User: The target is serine protease inhibitor Kazal-type 1 from Laurasiatheria: MALVALQHVESSQTRDQTYGEESTYSPNCHQYSLPGCPRDFNPVCGSDLSTYPNECTLCMKIREDGRDIKIIRSGPC

The starting nanobody, numbered sequentially, is: QVQLQESGGGLVQPGGSLRLSCAASGFTLRNYYNYWVRQAPEKGLEWVSTIKPGDGEIYYKDSVKGRFTVSRDNAKNTLYLQMNSLKPEDAAQYYCAALGLQGGRLLDYRGQGTQVTVSS

Predicted structure:
């Protein structure tokens, strides 16, 4: 229980944690079953200069707005 | 209007403790992700911990687990970071932040930061 739960939680919630790696790319939205996103916390900075709590949430915003938003940096803006 | 006000930073010796506070106004903390990030002058922004909306499930960066504790007082609408066993590598400007997508609108707020200095 504890080891498996820790692995799931840590894997879904954390990354190597120095933010600000700059790389402009389109999010991989087809991997998600929208609507409905996991609540993991892996923030990204979108090309609209807004922070999203994870890539899936950015994909929700793309779907809602009907226009492309790219990831321009890992972590918050 | 949304505000996040951080306090509690200061100078400590290695092994010391500090408690940071982040008072929120204009919105209810528990409805958003609340997180702590930190930045040292020669490093990028580094995630420290997060408390999720609702039930408040809490996650920590591996290097602070067992030393740092996040808590949230919903009655005071305040987020806390208790930092124990501080190390020189913990020295940074610490920011609290609130983040969430609500009704198609993204809310993203970060405080002014509070400085933590660990003298060797």
């Amino acid at each position: 229980m504890a080891l498996v739960a820790l692995q799931h939680v840590e894997s879904s919630q954390t990354r190597d944690q120095t933010y600000g790696e700059e790389s402009t790319y389109s999010p991989n939205c087809h991997q998600y079953s929208l609507p409905g996103c996991p609540r993991d916390f892996n923030p990204v900075c979108g090309s609209d200069l807004s922070t999203y709590p994870n890539e899936c949430t950015l994909c929700m915003k793309i779907r809602e707005d009907g226009r492309d938003i790219k990831i321009i940096r890992s972590g918050p803006c | 209007q949304v505000q996040l006000q951080e306090s509690g930073g200061g100078l400590v010796q290695p092994g010391g403790s500090l408690r940071l506070s982040c008072a929120a106004s204009g919105f209810t903390l528990r409805n958003y992700y609340n997180y702590w990030v930190r930045q040292a002058p020669e490093k990028g922004l580094e995630w420290v911990s997060t408390i999720k909306p609702g039930d408040g499930e809490i996650y920590y960066k591996d290097s602070v687990k067992g030393r740092f504790t996040v808590s949230r007082d919903n009655a005071k609408n305040t987020l806390y970071l208790q930092m124990n066993s501080l190390k020189p590598e913990d020295a940074a400007q610490y920011y609290c932040a609130a983040l969430g997508l609500q009704g198609g609108r993204l809310l993203d707020y970060r405080g002014q930061g509070t400085q933590v200095t660990v003298s060797s």

All structures and outcomes here come from prediction, not laboratory measurement.

What does Tyr33Asp/Leu101Ile do?

Expert: Binder Tyr33 touches target Arg39, Phe41 and Pro53, hydrogen-bonding to the Arg39 backbone, while Leu101 rests on target Thr57 and Met60. Computed binding goes down. No reliable pose emerges, and either substitution could be responsible.

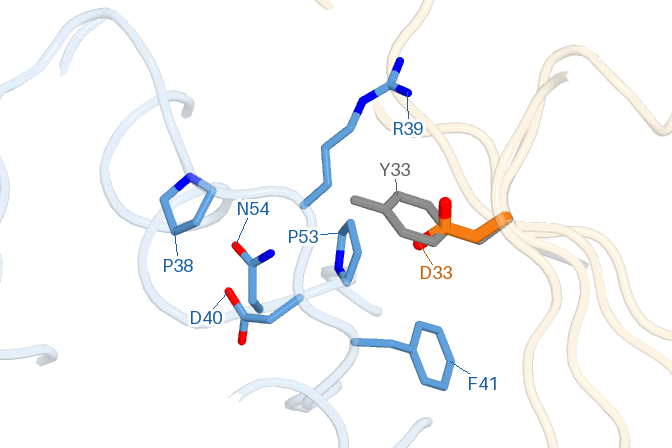
Tyr33Asp is overlaid near target Arg39 and Phe41, with the old side chain gray, the new orange and the target blue. Only one of the repeated predictions is pictured each time, with dashes for its possible hydrogen bonds; the discussion ignores those that don't recur across predictions.

User: What about Tyr33Val/Lys52Met? Binder Lys52 also bonds to the target's Arg39 backbone.

Expert: This mutant is expected to be a weaker binder. Its placement is uncertain, but neither new side chain can supply those hydrogen bonds.

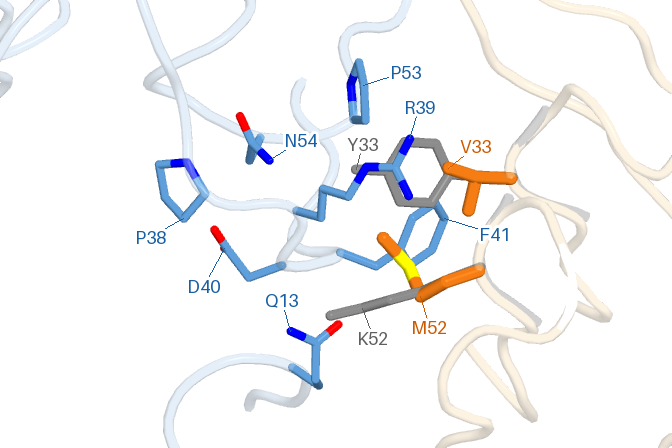
Tyr33Val/Lys52Met is overlaid near target Arg39 and Phe41.

User: And Leu99Val? The leucine lies against target Phe41, Thr51, Tyr52 and Pro53.

Expert: It is inferior by the score, so the starting design remains the template. There is no dependable pose; perhaps the shorter valine fills this patch poorly in this background.

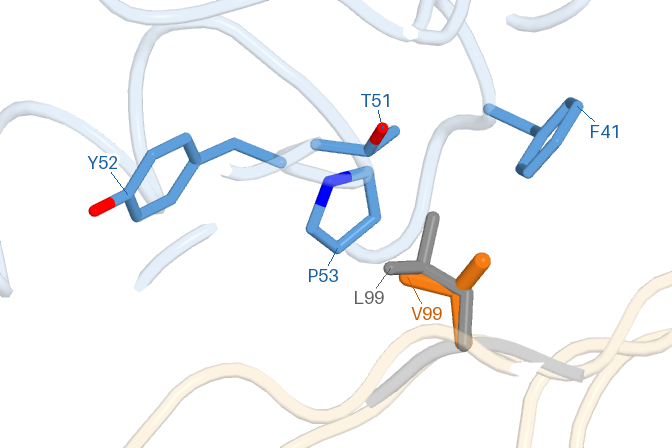
Leu99Val is overlaid near target Thr51 and Pro53.

User: What does Leu101Tyr do, where leucine meets target Thr57 and Met60?

Expert: Computed binding goes up, and this becomes the template. Tyr101 only grazes Thr57. Elsewhere, binder Trp47 and Asp62 gain contact with target Arg15, though binder Lys65 brings a like charge near it. The local contacts do not explain the gain.

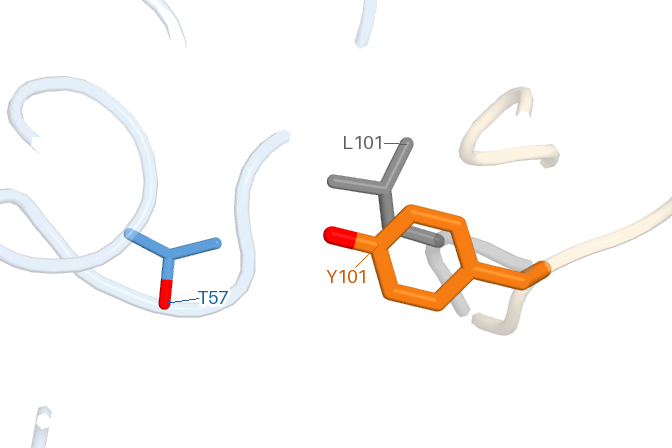
Leu101Tyr is shown beside target Thr57, with the old binder superimposed.

User: How does Lys52Glu/Leu99Trp fare? Lys52 now touches target Arg39, and Leu99 target Thr51 and Pro53.

Expert: The calculation strongly disfavors it and gives no trustworthy pose. Glutamate could complement arginine, so tryptophan's bulk is a plausible cause, though it is not isolated.

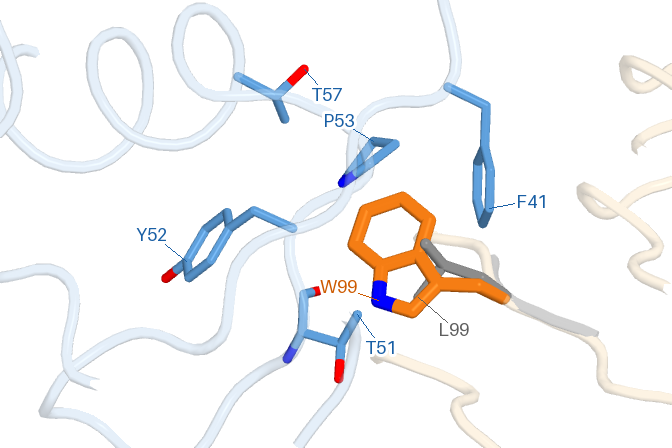
Leu99Trp is overlaid near target Thr51 and Pro53.

User: And Lys52Tyr/Leu99Val, at those same contacts?

Expert: This mutant is expected to be a stronger binder, and both substitutions enter the template. Binder Tyr52 lies against target Arg39 and Phe41 and hydrogen-bonds to both backbones, while Val99 meets target Phe41, Thr51 and Pro53. Binder Tyr101 now reaches target Met60 and Lys61 and bonds to Glu64, although binder Tyr33 and Trp47 lose some contacts. Since valine alone was disfavored earlier, its value probably depends on its neighbors.

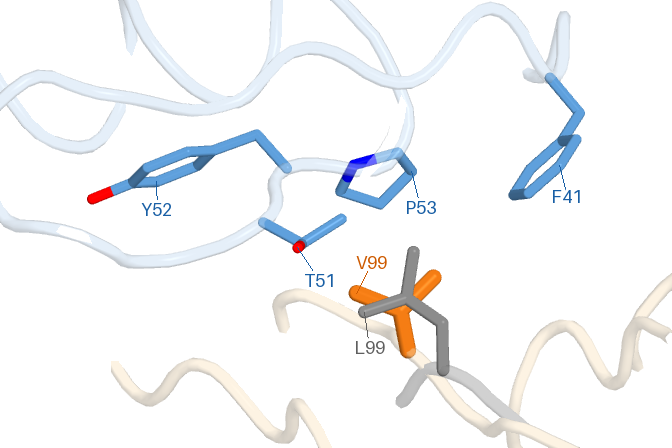
Leu99Val is shown among target Phe41, Thr51, Tyr52 and Pro53.

User: What about Tyr101Phe/Asp108Gly? Tyr101 bonds to target Glu64, and Asp108 to target Thr51's backbone and side chain.

Expert: Computed binding drops sharply. The pose is unresolved, but both substitutions remove hydrogen-bonding groups, and either loss could matter.

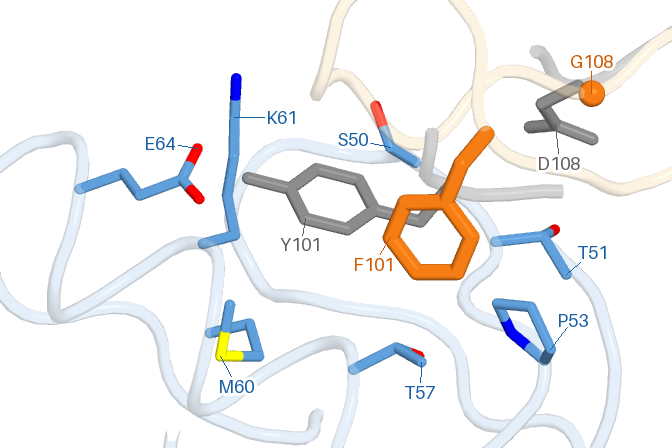
Tyr101Phe/Asp108Gly is overlaid near target Thr51 and Glu64.

User: And Tyr33Ala/Tyr52Met? Both binder tyrosines touch target Phe41 and bond to its loop's backbone.

Expert: By the score, it is far inferior. No convincing pose results, possibly because two rings and their hydroxyls vanish together.

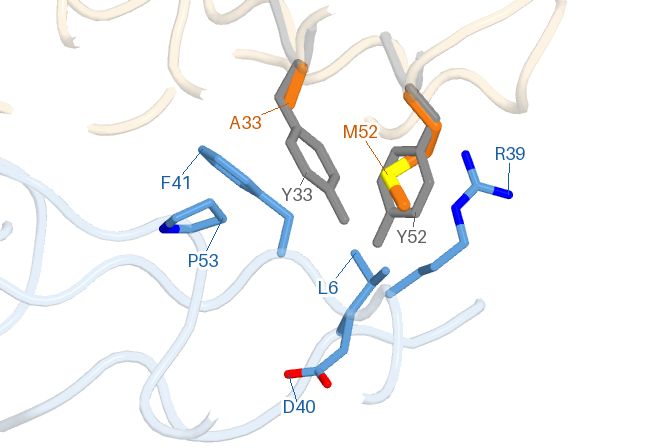
Tyr33Ala/Tyr52Met is overlaid near target Arg39 and Phe41.

User: What happens with Asp55Arg/Gly100Ser? Asp55 forms a salt bridge with target Arg39, and Gly100 brushes target Pro53.

Expert: A much weaker binder is expected, with no settled pose. Arginine probably turns attraction into repulsion, though serine may contribute.

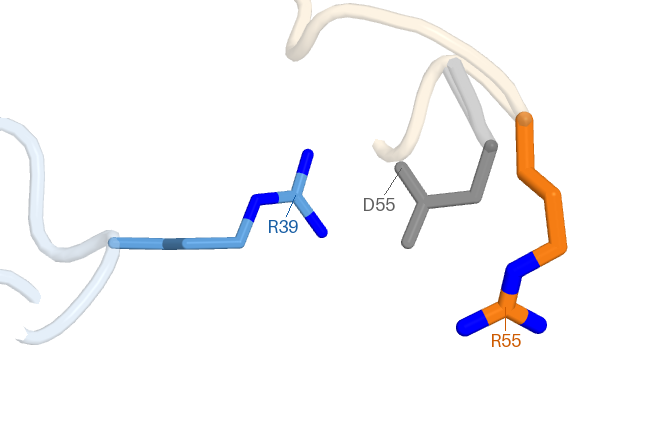
Asp55Arg is overlaid beside target Arg39.

User: How about Tyr59His/Tyr101Leu? Tyr59 touches target Arg15, and Tyr101 target Met60, Lys61 and Glu64.

Expert: The calculation favors it, making it the template. His59 has no stable target contact, Leu101 sits on target Thr57 and Met60, and the binder's Gly104 backbone bonds to Lys61. Binder Val99 loses target Phe41, while binder Asp62 is no longer near target Asp16. The new bond or reduced repulsion may help, but neither substitution can be credited alone.

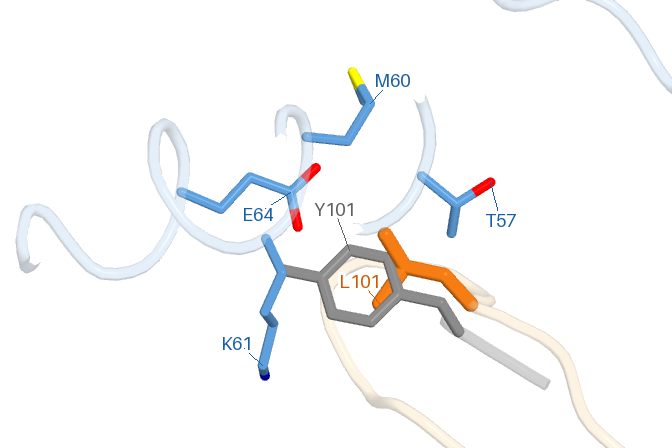
Tyr101Leu is shown near target Thr57, Met60, Lys61 and Glu64.

User: What does Leu101Glu do to that contact with Thr57 and Met60?

Expert: Computed binding goes down steeply. Without a reliable pose, the likely explanation is that a charge replaces nonpolar packing near the target's acidic Glu64.

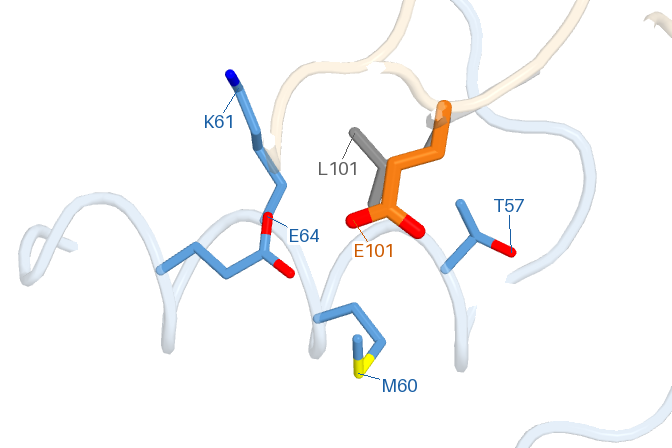
Leu101Glu is overlaid near target Met60 and Glu64.

User: And Thr50Tyr/Gly56Leu? Binder Thr50 touches target Phe41, while Gly56 has no consistent contact.

Expert: This mutant is heavily disfavored and cannot be placed with confidence. Tyrosine may crowd Phe41, or losing glycine may strain the binder's loop.

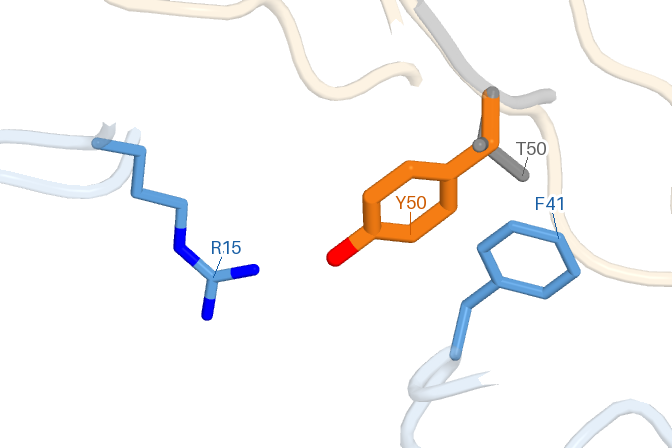
Thr50Tyr is overlaid near target Arg15 and Phe41.

User: What about Tyr35Met/His59Gln? Tyr35 touches target Phe41 and Pro76, and His59 has no regular partner.

Expert: It is far inferior by the score. Met35 keeps Phe41 but loses Pro76, and Gln59 skims Phe41. The pose shifts, taking binder Val99 off target Tyr52 and Pro53. The Tyr35 ring may help set the binder's orientation, though its effect is not isolated.

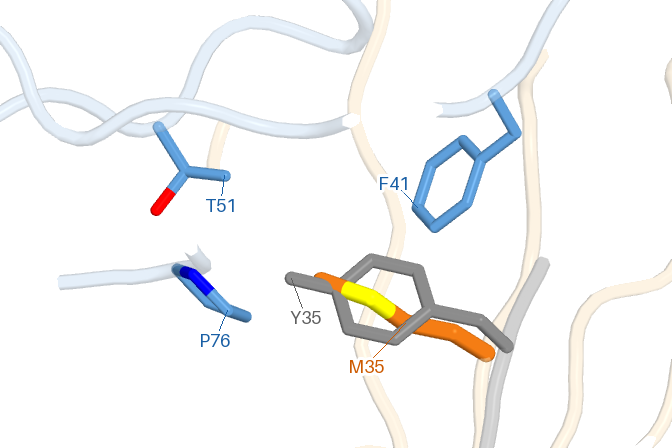
Tyr35Met is shown near target Phe41 and Pro76.

User: How does Val99Leu fare? The valine rests on target Thr51, Tyr52 and Pro53.

Expert: Computed binding falls a long way. Leucine touches the same residues, so the contacts do not explain it. The preference is opposite to that in the starting design, suggesting that the best size here depends on the surrounding interface.

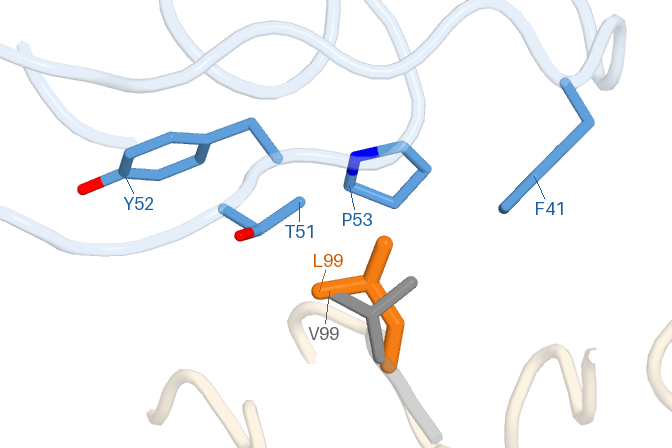
Val99Leu is shown against target Thr51, Tyr52 and Pro53.

User: And Ile58Arg/Leu101Glu? Ile58 has no lasting contact, while Leu101 meets target Thr57 and Met60.

Expert: It is expected to be a far weaker binder. Arg58 finds no steady partner, and Glu101 lies close to target Glu64. Binder Tyr52 gains a bond to target Arg39's backbone, and Val99 trades target Tyr52 for Phe41. Leu101Glu alone is already strongly disfavored, so repulsion and lost packing probably suffice.

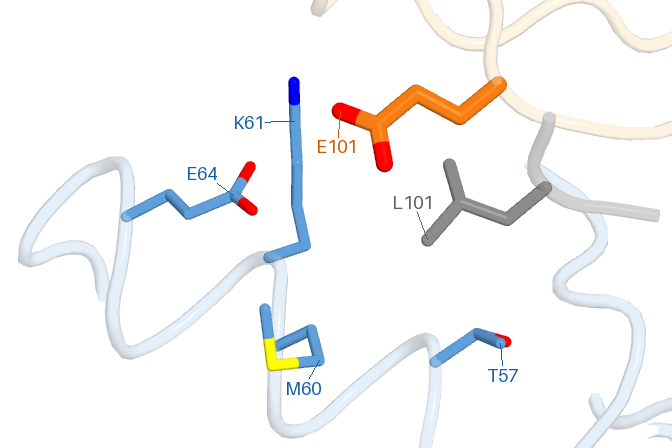
Leu101Glu is shown near target Met60 and Glu64.

User: What does Tyr35Ile/Asp108Glu do? Tyr35 touches target Phe41 and Pro76, and Asp108 bonds to target Thr51's backbone.

Expert: The calculation disfavors it by a wide margin, leaving the pose uncertain. Isoleucine may lack the ring's reach, or glutamate may be too long for the backbone bond.

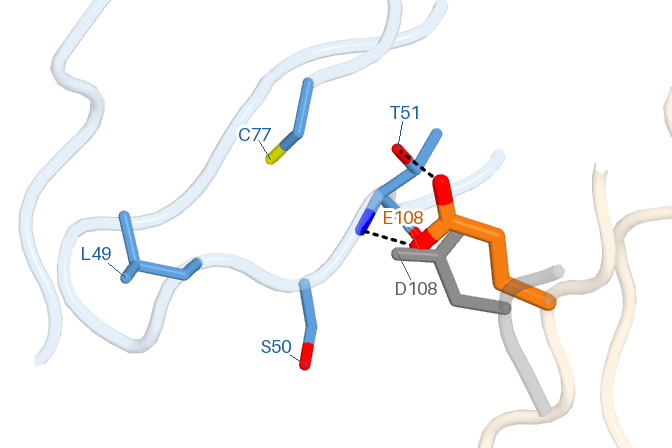
Asp108Glu is shown near target Ser50 and Thr51.

User: Which design is best overall, and what does this target want?

Expert: The best carries Lys52Tyr/Tyr59His/Leu99Val, with position 101 back at leucine. It is far superior to the start by the score, and its predicted interface is moderately confident: QVQLQESGGGLVQPGGSLRLSCAASGFTLRNYYNYWVRQAPEKGLEWVSTIYPGDGEIHYKDSVKGRFTVSRDNAKNTLYLQMNSLKPEDAAQYYCAAVGLQGGRLLDYRGQGTQVTVSS

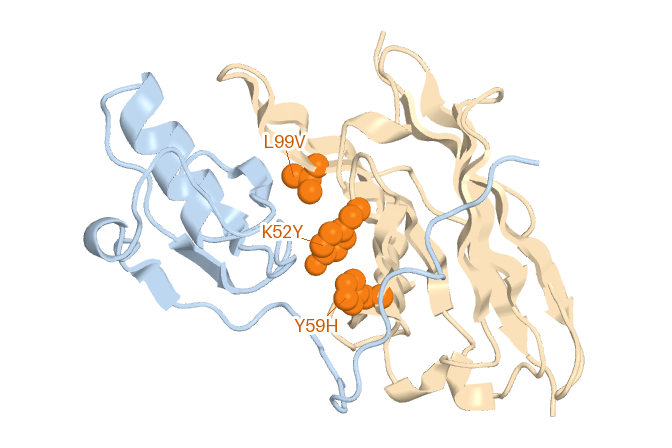
The final complex shows the target in pale blue, the binder in pale orange and the changed side chains as orange spheres.

Around target Arg39 and Phe41, the predictions favor binder tyrosines at 33 and 52, which combine ring packing with hydrogen bonds to the target backbone. They also favor keeping binder Tyr35 against target Phe41 and Pro76, a compact Thr50, an acidic Asp55 opposite target Arg39, and Asp108 at the target's Thr51 backbone. These positions change only in paired substitutions, so their individual roles are inferred.

Single substitutions give firmer guidance. In the final background, binder position 99 prefers valine to leucine against target Thr51, Tyr52 and Pro53. Position 101 suits leucine or, depending on context, tyrosine beside the target helix.

The predictions argue against an acid at 101 and, less directly, against a positive charge at 55, bulky rings at 50 or 99, and removing the tyrosines around target Phe41.